Interviewer: The target is the acetolactate synthase small subunit from Laceyella.

Target sequence: MKQTIKLRVNPKSSALARVMGMYVRRGIDIEHLLVEKEERSDFSTMTITMDCDALKLDQMIRQLSKQIDVIAVQKLSGESH

Starting binder: DPDRREFRWVPIIVRGDRAVVVVPDLIPGYRLLVAVLAPPGARRVRVRIDPGDRYVHPWPPDIDVEGRPDPVLVIEPIPPGVDSAIVTVEVER

This is the structural model for those sequences.
Amino acid sequence: MKQTIKLRVNPKSSALARVMGMYVRRGIDIEHLLVEKEERSDFSTMTITMDCDALKLDQMIRQLSKQIDVIAVQKLSGESH
Amino acid sequence: DPDRREFRWVPIIVRGDRAVVVVPDLIPGYRLLVAVLAPPGARRVRVRIDPGDRYVHPWPPDIDVEGRPDPVLVIEPIPPGVDSAIVTVEVER
């Protein structure tokens, strides 16, 4: 099942490496990763499409939300194309 | 666009001193994002990415990983016309 989330992160901290480490350790495959720098801030948006079930997604969102350098986590509609 | 980057994800968990991963089906315009978790007790790693079948690249400088729980990230653009890459990781304890 394809699931997509959006993270707002500080790319100058170790947030990117920390987020990627969470995926590596859990063995969650990332199908698509897009990183966009916000035009008027030092923050970046990470859009992550992954193949996991809803339970794993909820667990991941809870863990990501605990990271001090992850400013926001947004669950997008999980529609596949 | 330098402010919008799409990545080919390459996770590597190194359990010993060395890992070699073949990454097929590279997409032009994407970047390789290699995420290396070194084993406990590692002090330094080095990561080499050899695109295609025609280049032998020198090792880049070692990366200090001692005491760092986060993975090492290595980002390389994918050259045009390159379908695959070999990623080699070596670990110093």

Designer: All structures and binding effects here are computed, not measured.

Interviewer: The first candidate is D3G. What does the binder's D3 touch?

Designer: It rests against target K37, and their backbones share a hydrogen bond. With glycine, predicted binding is essentially unchanged, so the template, the best design so far, stays as it is. The backbone bond survives, which suggests the side chain adds little.

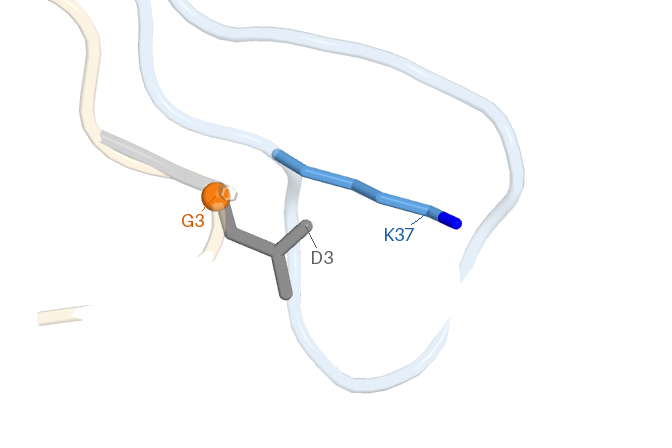
D3G beside target K37, with the old side chain gray, the new one orange and target residues blue. Here and below, any dashes link polar atoms that lie close in one sampled model; the description keeps to bonds found in a majority of the models.

Interviewer: What about R5N together with I13E?

Designer: Binder R5, in the first strand, makes a backbone hydrogen bond to target V35, while I13 touches target V24. The pair is predicted to diminish binding sharply, and no reliable bound arrangement emerges. A charge beside nonpolar V24 could be costly, but the two effects can't be separated.

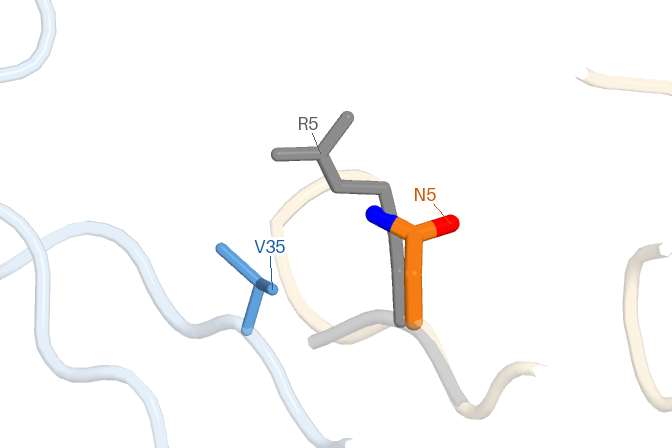
The R5N change near target V35.

Interviewer: And R4Q with L37M?

Designer: Binder R4 lies against target L34 and forms a salt bridge with E36. L37, in the third strand, covers target V24 and R25. Predicted binding is weaker. Both new residues keep those neighbors, but neutral glutamine loses the salt bridge. Elsewhere, binder E6 gains contact with L34, while P11 loses V24 and L73 loses M20. Either change could be responsible.

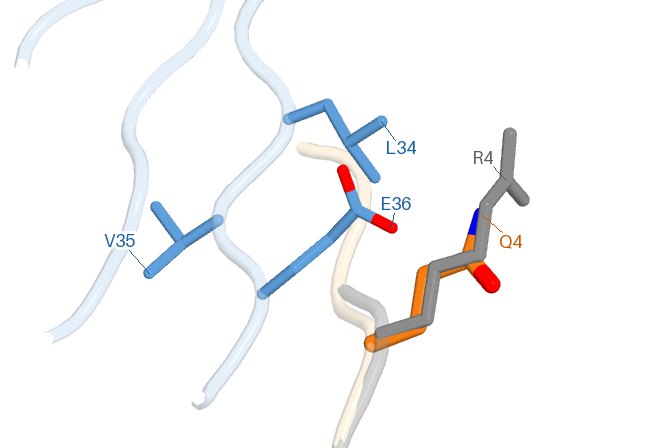
R4Q with target L34, V35 and E36.

Interviewer: What happens with D70H?

Designer: D70 sits in a binder loop against target A17 and R18, forming a salt bridge with the arginine. Histidine is expected to hurt badly, and the binder has no dependable placement. Its bulky ring may fit poorly against this helix, though that is only an inference.

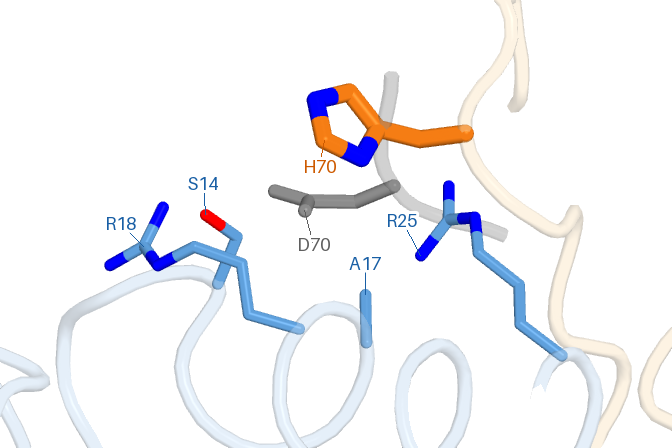
D70H among target S14, A17, R18 and R25.

Interviewer: How about A35P?

Designer: Binder A35, in the third strand, only grazes target V24. Predicted binding stays about level, and the template keeps alanine. Proline makes fuller contact with V24, but apparently that brings no net benefit.

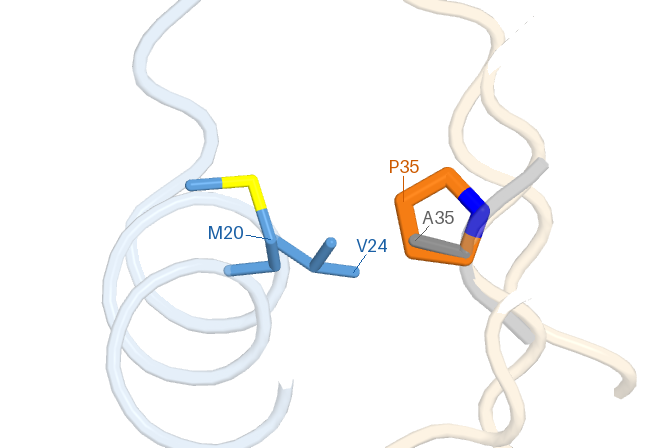
A35P near target M20 and V24.

Interviewer: What does R5L do?

Designer: It replaces the binder arginine whose backbone bonds to target V35. Predicted binding is stronger, and this candidate becomes the template. Leucine makes the same backbone bond, so the contacts don't explain the gain. It may simply suit the paired strands better.

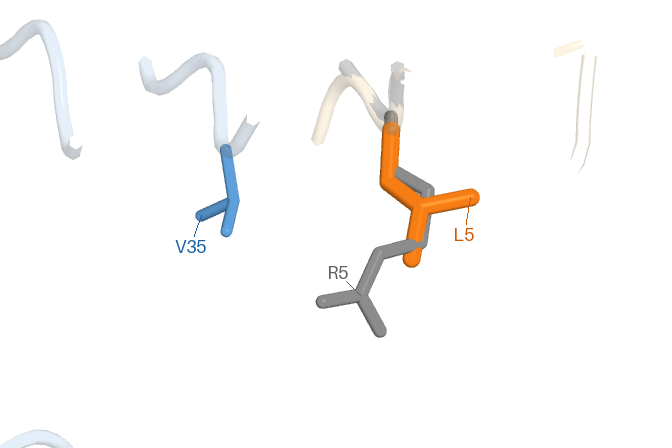
R5L alongside target V35.

Interviewer: And L33S in the binder?

Designer: That leucine, in the third strand, touches M20 on the target's helix. With serine, predicted binding is greatly reduced, and no convincing complex forms. A small polar side chain probably can't cover the methionine, and it may also weaken the binder's own fold.

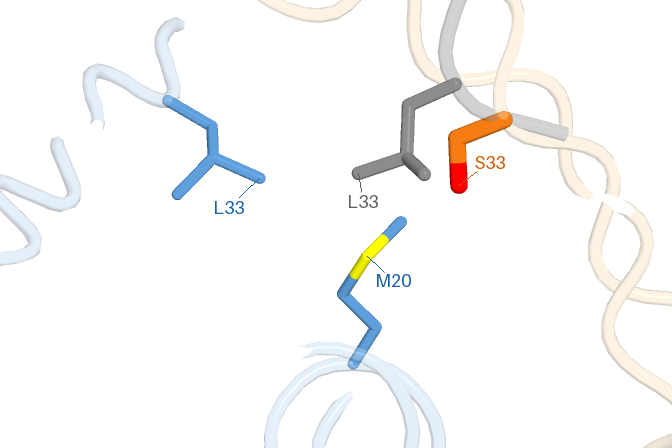
The binder's L33S change with target M20 and the target's own L33.

Interviewer: What about W9S?

Designer: Binder W9, in the first strand, spreads across target M20, Y23, V24 and I30. This change is expected to hurt. Of those neighbors, serine keeps only I30. Binder A35 and P71 pick up contact with M20, but that seems a poor substitute for a broad ring on a nonpolar patch.

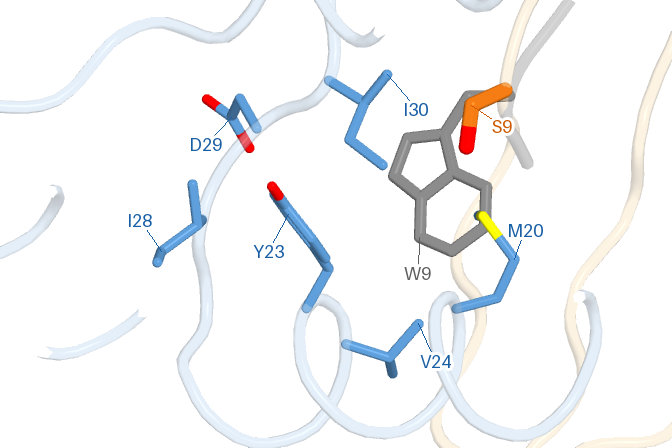
W9S with target M20, Y23, V24, I28, D29 and I30.

Interviewer: Suppose W9F comes with A35L?

Designer: These replace the binder tryptophan on that patch and the alanine at the edge of target V24. Predicted binding is far weaker. F9 holds M20, V24 and I30 but misses Y23, while L35 reaches A17, M20 and V24. Binder L33 loses M20, D70 loses A17 and P71 loses G21, and binder R68 comes up against the like charge of target R25. The larger residue at 35 may be crowding its neighbors out of place.

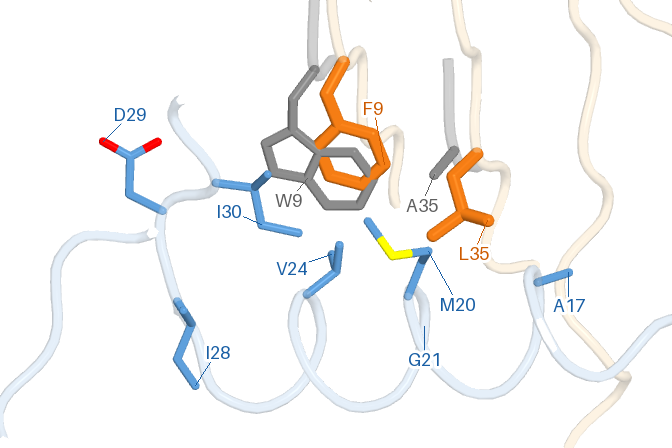
The W9F and A35L candidate, with target residues including A17, M20, V24 and I30.

Interviewer: And W9F with R31W?

Designer: W9 covers the same target patch, while binder R31, in the third strand, has no lasting contact with the target. The pair is predicted to boost binding and becomes the template. F9 keeps M20, Y23, V24 and I30, and W31 makes no stable contact either. The contacts don't explain the gain, and neither change can claim it alone. Still, phenylalanine can evidently fit here, which casts suspicion on A35L in the previous candidate.

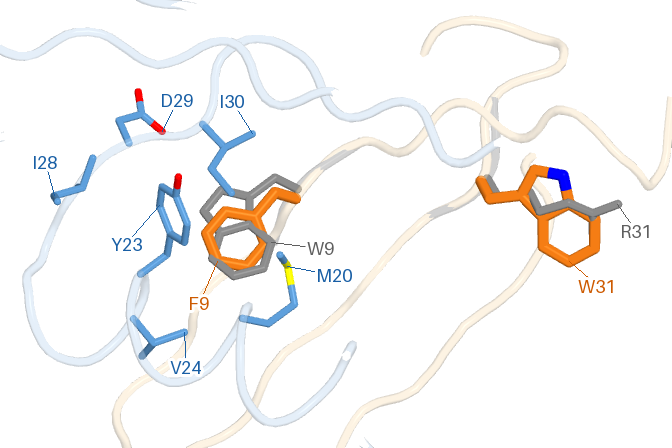
The W9F and R31W candidate, with target residues including M20, Y23, V24 and I30.

Interviewer: How does L37A fare?

Designer: Binder L37 lies across target V24 and R25. Shortening it is predicted to diminish binding severely. Alanine just brushes V24, and binder P69 loses its backbone hydrogen bond to R25, although binder L33 gains contact with target L16. Leucine's bulk probably both covers the helix and helps position R25.

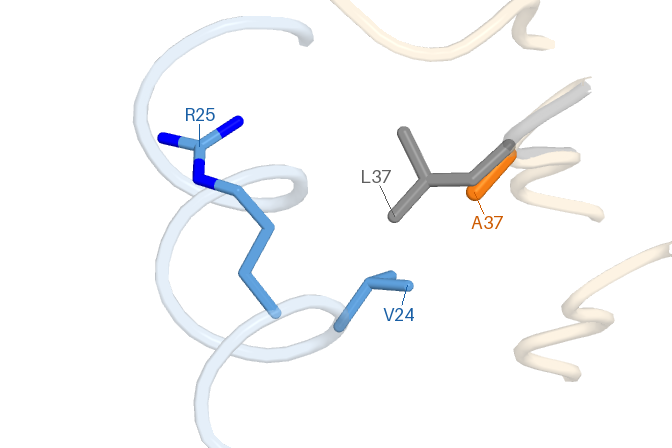
L37A facing target V24 and R25.

Interviewer: What about F9M?

Designer: The template's F9 touches target M20, Y23, V24 and I30. With methionine, predicted binding is much weaker. It retains M20 and I30 but loses Y23 and V24, and binder L33 again picks up target L16. Being nonpolar seems insufficient here, since a flexible chain doesn't span the patch as a flat aromatic ring does.

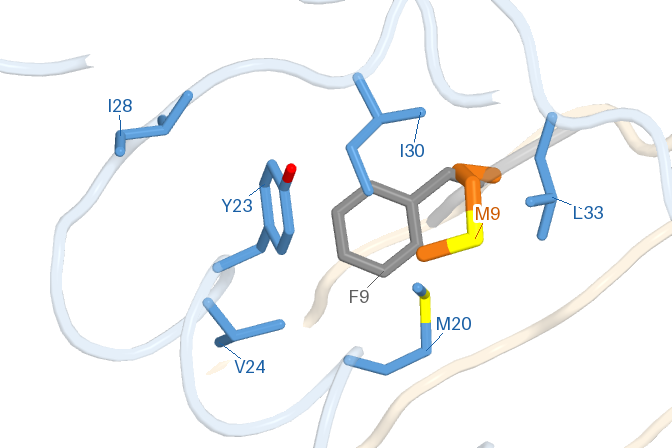
F9M with target M20, Y23, V24, I28, I30 and L33.

Interviewer: And V65P?

Designer: V65 lies in a binder loop and has no consistent target contact. Predicted binding is improved, so proline joins the template. It touches target R18 only faintly, which hardly explains the result. Proline restricts the backbone, so it may steady the loop in a useful shape.

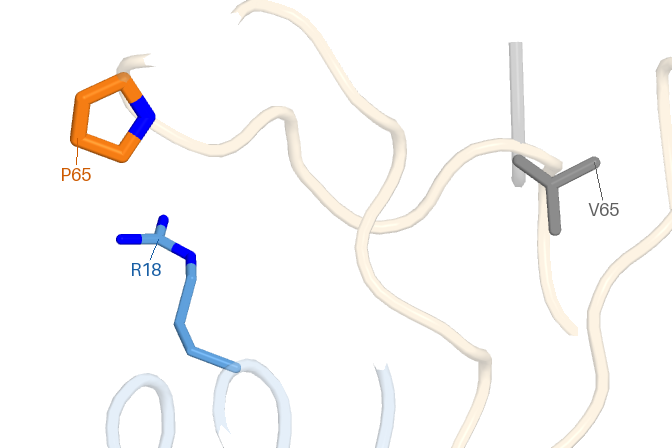
V65P near target R18, with the old binder overlaid on the new pose.

Interviewer: What does I13A do?

Designer: It trims the binder isoleucine that leans on target V24. That is expected to hurt a great deal. Alanine keeps no regular contact with the target, suggesting this position needs nonpolar reach. That would also fit the earlier candidate containing I13E.

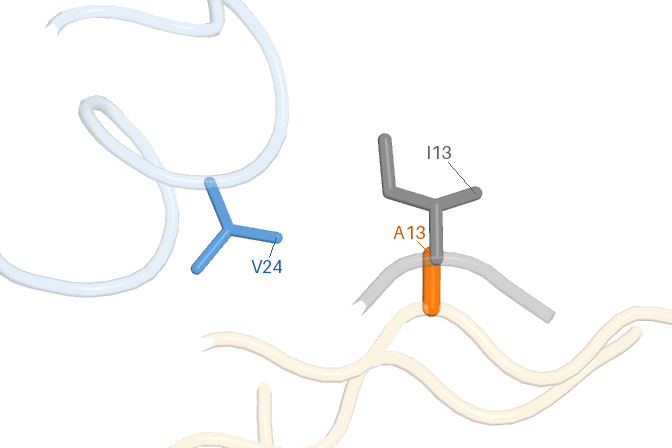
I13A opposite target V24.

Interviewer: How about D70V?

Designer: Binder D70 still touches target A17 and R18 and has its salt bridge to R18. Predicted binding is about the same, so the template keeps aspartate. Valine touches both residues without the salt bridge. The charge therefore looks dispensable, and histidine's trouble more likely comes from size or shape.

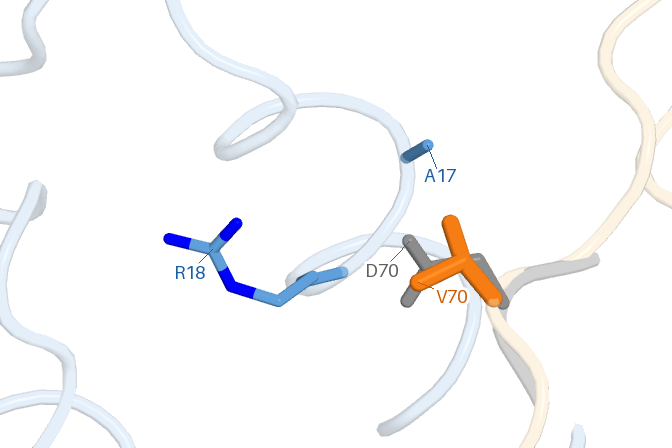
D70V beside target A17 and R18.

Interviewer: And L73M?

Designer: Binder L73, in the sixth strand, meets target L16, A17 and M20. Predicted binding is reduced, and leucine stays. Methionine touches the same residues, so the contacts offer no explanation. Perhaps branched leucine fits more snugly, with less flexibility to lose.

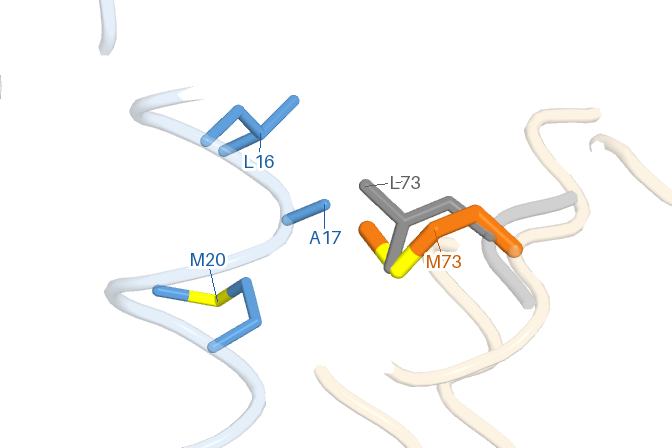
L73M against target L16, A17 and M20.

Interviewer: Which design comes out best overall?

Designer: The one carrying R5L, W9F, R31W and V65P. Its predicted binding is far stronger than the starting binder's, and its interface is modelled with confidence.

Final binder: DPDRLEFRFVPIIVRGDRAVVVVPDLIPGYWLLVAVLAPPGARRVRVRIDPGDRYVHPWPPDIDPEGRPDPVLVIEPIPPGVDSAIVTVEVER

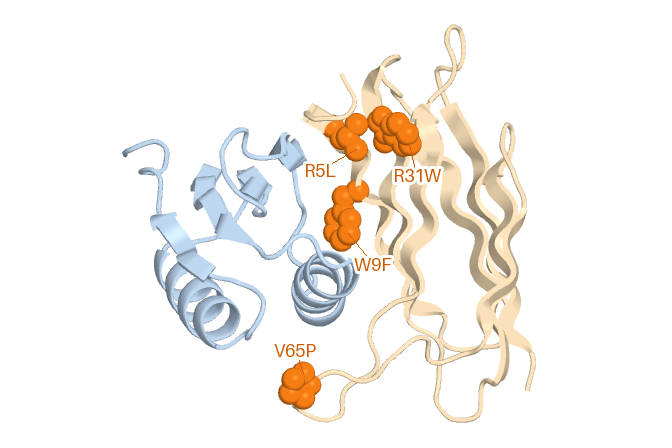
The final complex, with the target pale blue, the binder pale orange and side chains that differ from the start as orange spheres.

Interviewer: So what does this target want from a binder?

Designer: The predictions favor pairing with its strand while covering the nonpolar face of its helix. Binder positions 3, 5 and 7 make backbone hydrogen bonds to target K37, V35 and L33. The side chain at 3 seems optional, and leucine is preferred to arginine at 5. R4, with its salt bridge to target E36, may be worth keeping, though it is never changed alone.

Over the helix, they favor an aromatic ring at binder position 9, spanning target M20, Y23, V24 and I30. Around it belong sizable, branched nonpolar residues: binder I13 on V24, L33 on M20, L37 on V24 and R25, and L73 on L16, A17 and M20. In the binder's loop, proline is favored at 65, and 70 accepts compact aspartate or valine. W31 is supported only together with F9.

The predictions argue against shrinking the nonpolar anchors, using methionine at 9 or 73, placing histidine at 70 and, less certainly, adding leucine's bulk at 35.